The target is a toxin of the RelE/ParE family, from a type II toxin-antitoxin system.

Target sequence: MFHLLIEQEQVDKINSFDEKSRRITKEKLLSLRENPYPGKRGDKEKLCLKDGYVLYRLHIGRTWTAFYRIYDEDKAVKILDVMPIEQAHKKYGHFRSFSE

Starting design, an 82-residue minibinder: QLEELERLMREIMEAMRARGYNPVLPPEEEEEEEEEDFSDFNFFPRPNGNGGEEPSEEEEREIIRLYVRLLRLYEEYLRARQ

In silico complex, binder last:
């Protein structure tokens, strides 16, 4: 299982969500402990930035998106950012998807 | 042995602090209010000091390695106390 790492800033942000969103977000993030890699479900995507920087995206319902990194050698996943899909598109819209 | 685990944990915590990070360990007690509890998460430390400065990829990886090692020792420590 992977260790799930998160900074206090993101915990505070998630705690500011309504109860349903908070609960769904927590459940989806915890699922990354079992398998953080994209698969057939299509809720996770690998993204590549310039210079080969790799980031992953997890869809949470139809409204929220989480960005994370995988440290496979250390068996850790670090949650970087959680936000609405529209905000995610503004901030990270130039990433390339590796869905296939 | 508990004493050795405590010593190793302190050494790692000191190494993280020397790099500007103050590590946080999960609480030992679980009998608090759990409404917004993130007890299954590990709180990754933020660097102390300059706001707006981001660690390099190499620096972040080293801190991740140290923190995960610390967490594994902490798990062993808690088990040994039982």

The site spans a helical face of the target, including V11, I14, K26 and L30, and a neighboring sheet, including H3, L5, Y71 and K78. The binder lays a long loop across the helical face and the sheet's edge, and rests its second helix on the sheet. All structures and changes in binding described here are computed, and none has been checked by experiment.

## Variant 1: E57D

E57D leaves predicted affinity about where it was. In the binder's second helix, E57 only grazes target Y53, while the shorter aspartate forms a salt bridge with target R69. Exposed charge pairs often add little, which may apply here. The starting design is kept.

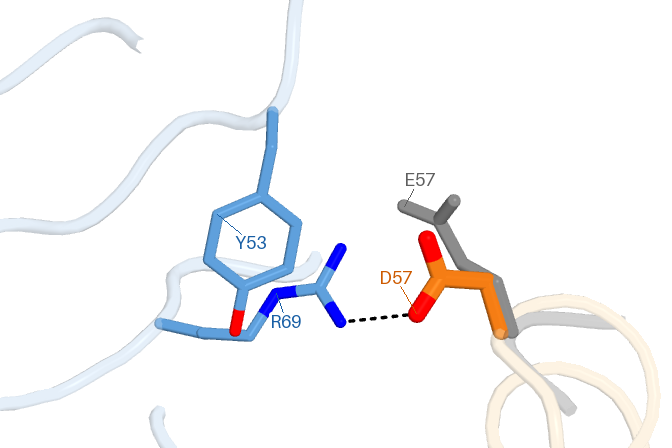
E57D near target Y53 and R69, with the old side chain gray, the new one orange and target residues blue. Throughout, dashed lines are the polar contacts of just the one model drawn; only those that persist from model to model count as bonds in the text.

## Variant 2: F38W/N42Y

With F38W/N42Y in the binder's loop, the modelled interaction gets stronger. F38 packs against target V11 and I14; the larger tryptophan also reaches N15 and K26 and hydrogen-bonds to N15. Y42 keeps the backbone hydrogen bonds to target L4 and I6 and adds packing against H3. Both rings plausibly cover more surface, though their contributions cannot be separated. This becomes the best design so far.

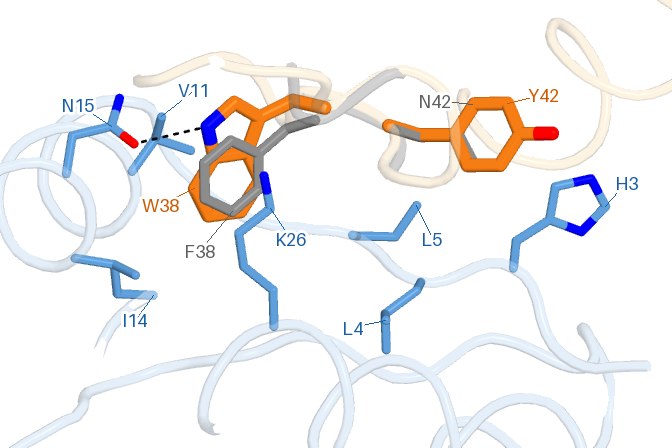
F38W/N42Y with target H3, L4, L5, V11, I14, N15 and K26.

## Variant 3: D40G/I64V

Predicted affinity rises with D40G/I64V, and both substitutions are carried forward. Glycine gives up the loop's salt bridge to target R33, while neighboring F41 regains contact with target K26. In the second helix, I64 touches target Y71, and the smaller valine reaches L5 as well. A more flexible loop or a closer-seated helix could account for the gain.

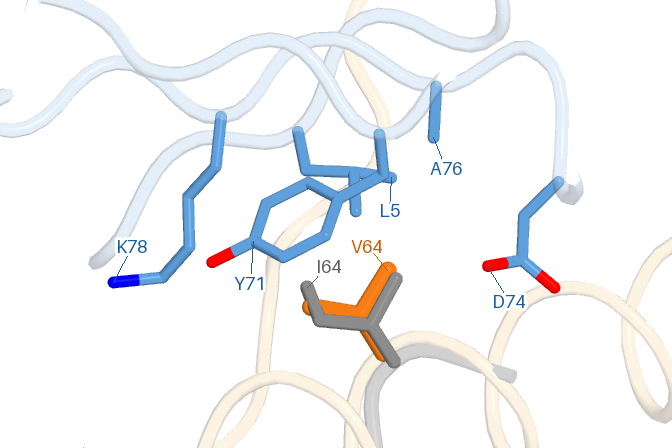
I64V among target L5, Y71, D74, A76 and K78.

## Variant 4: E57I/E60D

E57I/E60D is computed to be roughly neutral and is not kept. Isoleucine leans on target Y53 as the glutamate does. D60 preserves the salt bridges to target R69 and K78 and the hydrogen bond to Y71, without E60's close approach to the like-charged target E7. The main contacts survive, consistent with the flat result.

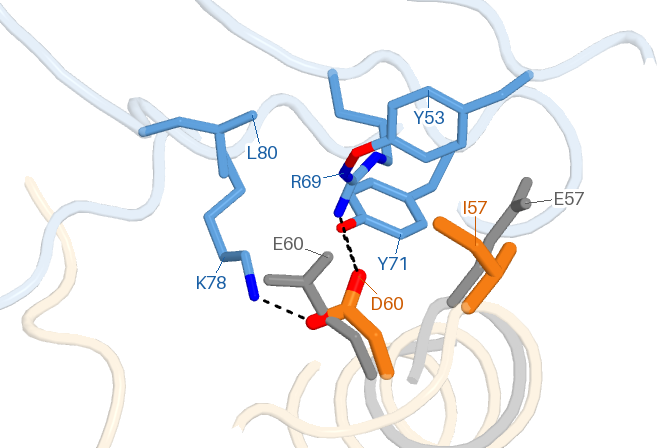
E57I/E60D beside target Y53, R69, Y71 and K78.

## Variant 5: V68L

The predicted effect of V68L is negative, so valine stays. V68, in the second helix, rests against target D74. Leucine extends to target H3 too, but the binder's L71 loses its own contact with that histidine. The longer side chain probably crowds its neighbor out.

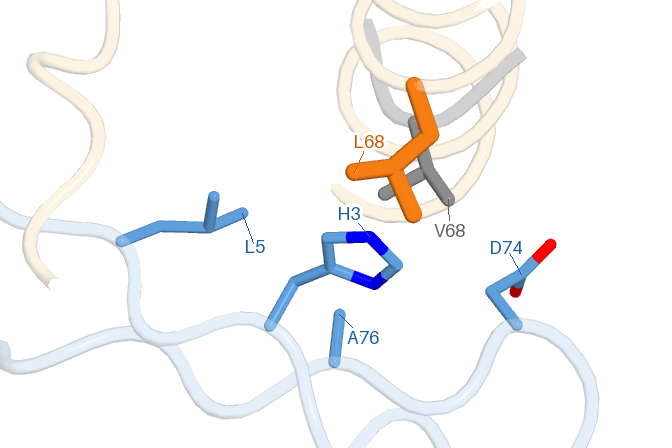
V68L near target H3, L5, D74 and A76.

## Variant 6: E57D

On the current background, E57D makes no appreciable difference to predicted affinity. The aspartate stays against target Y53 and pairs with R69, while binder E60 loses its bonds to target R69 and Y71. One acid seems simply to take over from another, and the substitution is dropped.

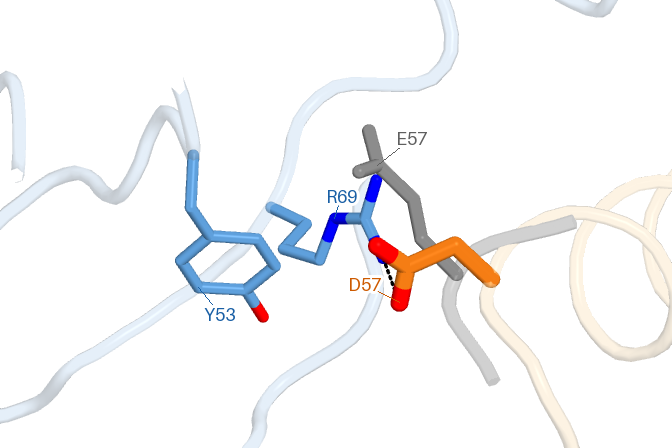
E57D with target Y53 and R69.

## Variant 7: W38I/R61M

The modelled interaction gets weaker with W38I/R61M, which is set aside. In the loop, isoleucine only brushes target V11, giving up tryptophan's packing across I14, N15 and K26 and its hydrogen bond. In the helix, M61 lies against target Y71 as arginine does. The lost ring is the likelier cause, although neither substitution is tested alone.

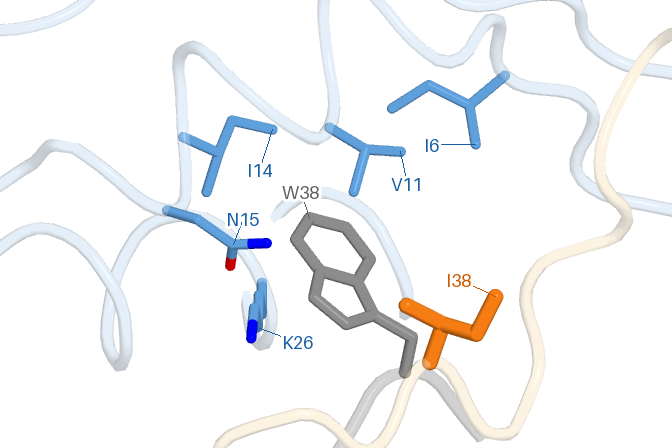
W38I facing target V11, I14, N15 and K26.

## Variant 8: R72Q

R72Q has little predicted effect and is not adopted. The arginine, in the second helix, hydrogen-bonds to the backbone of target D74, whereas glutamine makes only glancing contact with target H3. That bond appears dispensable.

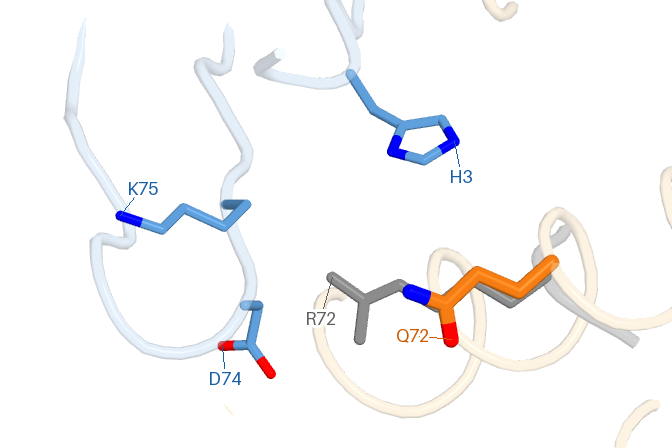
R72Q near target H3, D74 and K75.

## Variant 9: F44W/Y67A

Predicted affinity falls sharply with F44W/Y67A, and the pair is discarded. In the loop, W44 retains phenylalanine's packing on target L5, E7 and K78 and its backbone bond to I6. A67 loses tyrosine's contact with target L5, and farther along the helix, L71 and R72 come away from target H3 and D74. Removing the tyrosine may unseat this stretch, but strain from the bulkier W44 cannot be excluded.

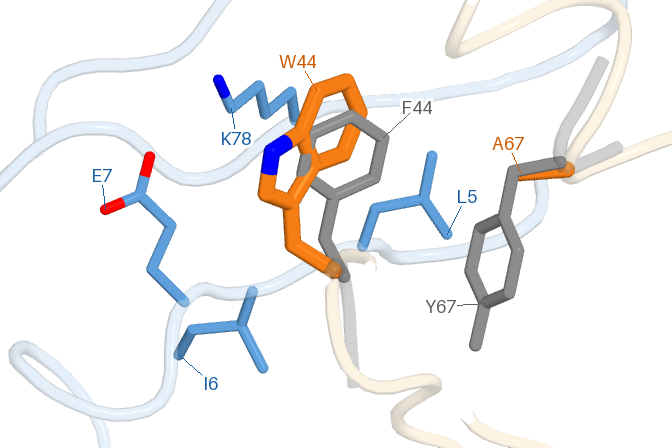
F44W/Y67A around target L5, I6, E7 and K78.

## Variant 10: R72V

Predicted binding holds about steady with R72V. Valine cannot make arginine's hydrogen bond to the target D74 backbone and scarcely reaches H3. As with glutamine, losing the bond seems to cost little. R72 is retained.

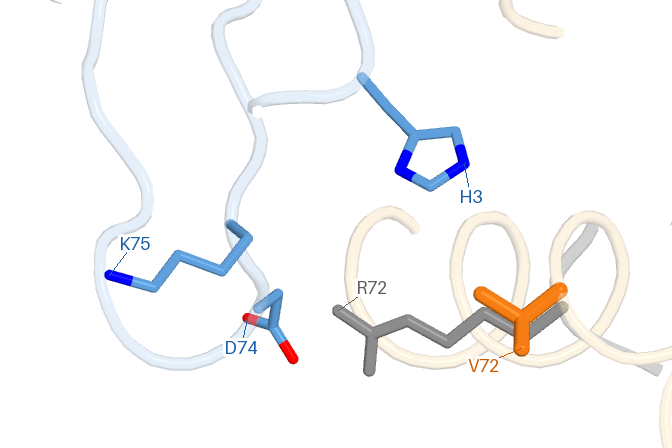
R72V near target H3, D74 and K75.

## Variant 11: Y74W

Y74W leaves the modelled interaction essentially unchanged and is not kept. Neither ring at this position in the binder's second helix makes lasting contact with the target, so the added surface presumably goes unused.

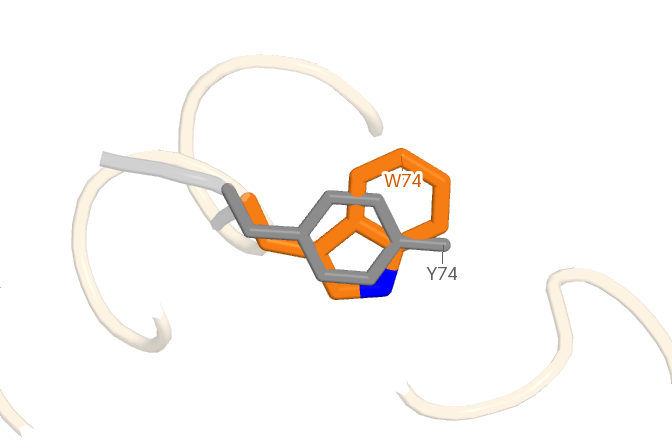
Y74W, with no target residue close enough to be drawn.

## Variant 12: Y42Q/E60P

Y42Q/E60P is computed to be strongly unfavorable, and neither substitution is carried forward. Q42 keeps the loop's backbone bonds but touches target L5 instead of H3, which also loses its contacts with binder L71 and E75. P60 gives up the salt bridges to target R69 and K78 and the hydrogen bond to Y71. Proline lacks a backbone NH and may distort the helix, though the missing tyrosine could share the blame.

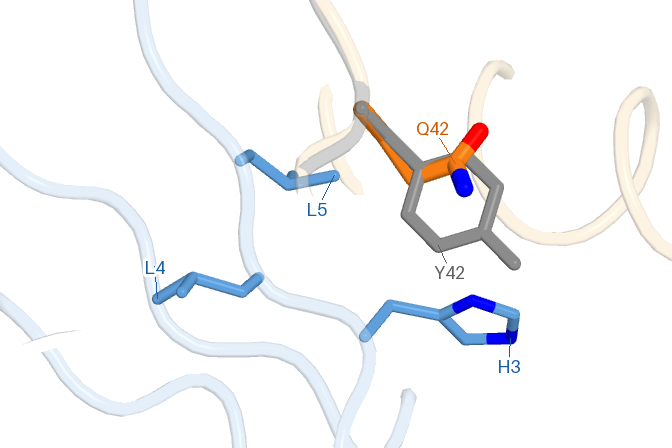
Y42Q beside target H3, L4 and L5.

## Variant 13: R46K/L71I

With R46K/L71I, predicted affinity hardly moves. The loop's R46 lies against target Q8, while lysine turns to form salt bridges with target E7 and E9. In the helix, isoleucine covers target H3 as leucine does. The new charge pairs bring no evident net benefit, and the best design so far stands.

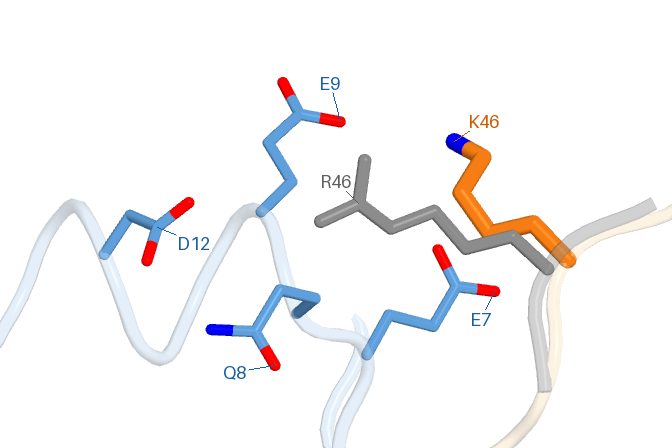
R46K among target E7, Q8, E9 and D12.

## Variant 14: Y42D/Y67T

The modelled interaction weakens with Y42D/Y67T, so both tyrosines stay. D42 keeps the loop's backbone bonds and replaces ring packing on target H3 with a hydrogen bond. T67, in the helix, is almost out of reach of target L5. Small polar side chains seem to cover this patch poorly, although the loss cannot be assigned to either one.

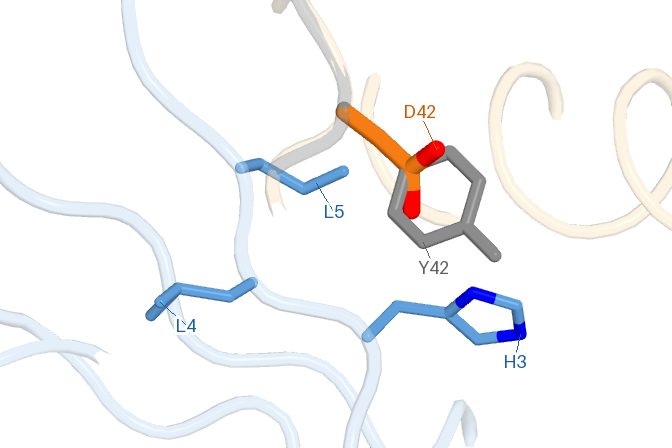
Y42D beside target H3, L4 and L5.

## Variant 15: E60T

The predicted effect of E60T is positive, making it the best design so far. E60, in the second helix, forms salt bridges with target R69 and K78 and a hydrogen bond with Y71, but sits near the acidic target E7. Threonine keeps only the packing against K78. Meanwhile, binder E57 pairs with target R69, and binder R46 settles against E7.

A compact, neutral residue may relieve repulsion while letting its neighbors serve the target's charges. Distance from E7 is unlikely to be the whole explanation, since D60 also avoids it without a gain in variant 4.

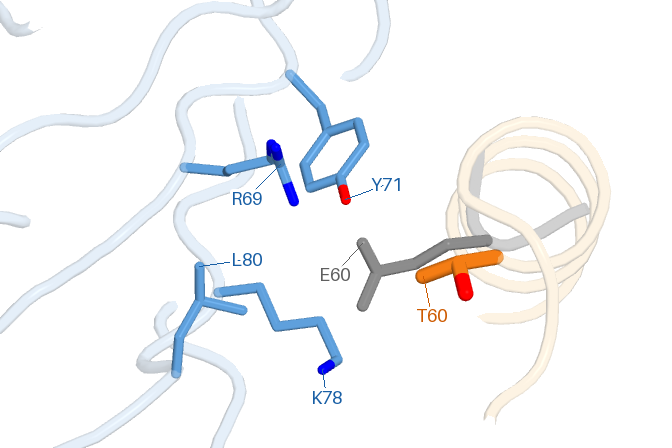
E60T near target R69, Y71, K78 and L80.

## Variant 16: E58W

E58W is computed to be about neutral and is not adopted. The glutamate, in the second helix, only skims target Y53, and tryptophan finds no stable contact. The position appears to lie outside the useful interface.

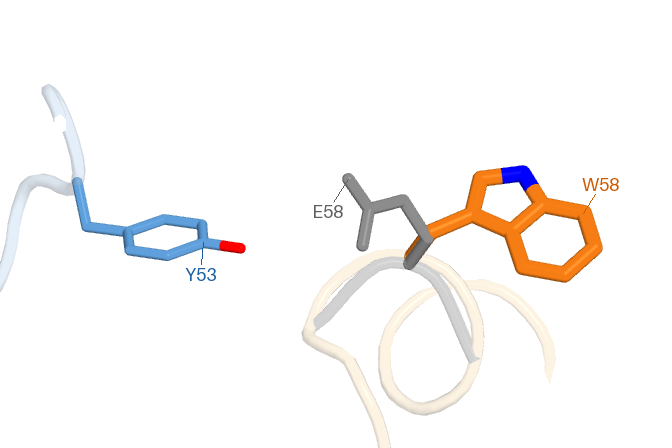
E58W near target Y53.

## Variant 17: E57D

Alongside T60, E57D produces no clear shift in predicted affinity. Aspartate keeps the packing on target Y53 and the salt bridge to R69, but loses glutamate's packing against R69 and its hydrogen bond to target Y71. Either acid seems adequate, and E57 remains.

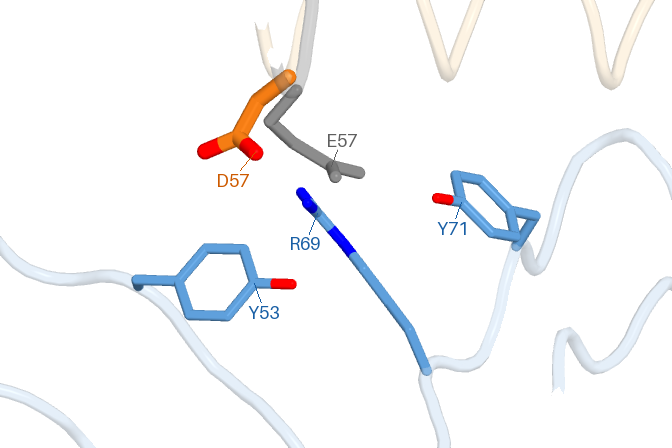
E57D with target Y53, R69 and Y71.

## The resulting design

The best design overall is variant 15, carrying F38W/D40G/N42Y/E60T/I64V. Its predicted affinity is far higher than that of the starting design, and its interface is modelled with confidence.

Final sequence: QLEELERLMREIMEAMRARGYNPVLPPEEEEEEEEEDWSGFYFFPRPNGNGGEEPSEEETREIVRLYVRLLRLYEEYLRARQ

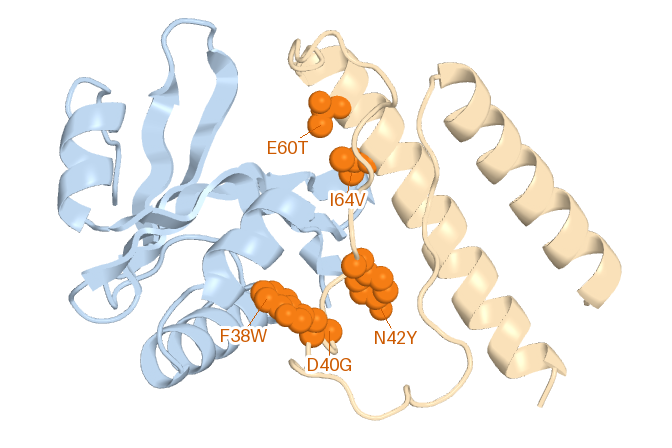
The final complex, with the target pale blue, the binder pale orange and the side chains that differ from the start as orange spheres.

## What this target wants

The predictions favor a binder loop rich in aromatic residues, held to target L4 and I6 by backbone hydrogen bonds from positions 42 and 44. Binder W38 covers the target's helical face around V11, I14 and N15, and Y42 lies against target H3. F41 sits among target L4, I6, L29 and L30, F43 against I6 and V11, and F44 against L5, E7 and K78. These phenylalanines are retained throughout, so their importance is inferred mainly from their contacts. Glycine suits position 40, at least in combination with V64.

On the binder's second helix, the models favor compact side chains facing the sheet: threonine at 60 and valine at 64 and 68, with Y67 covering target L5. Charge matters less predictably. Either acid at 57 can pair with target R69, while added salt bridges at 46 and substitutions at 58, 72 and 74 bring no clear predicted gain.

The predictions argue against lengthening V68 to leucine or returning to glutamate at 60. They also caution against proline at 60 and against replacing the rings at 38, 42 and 67 with smaller side chains, though each of those warnings rests on paired substitutions.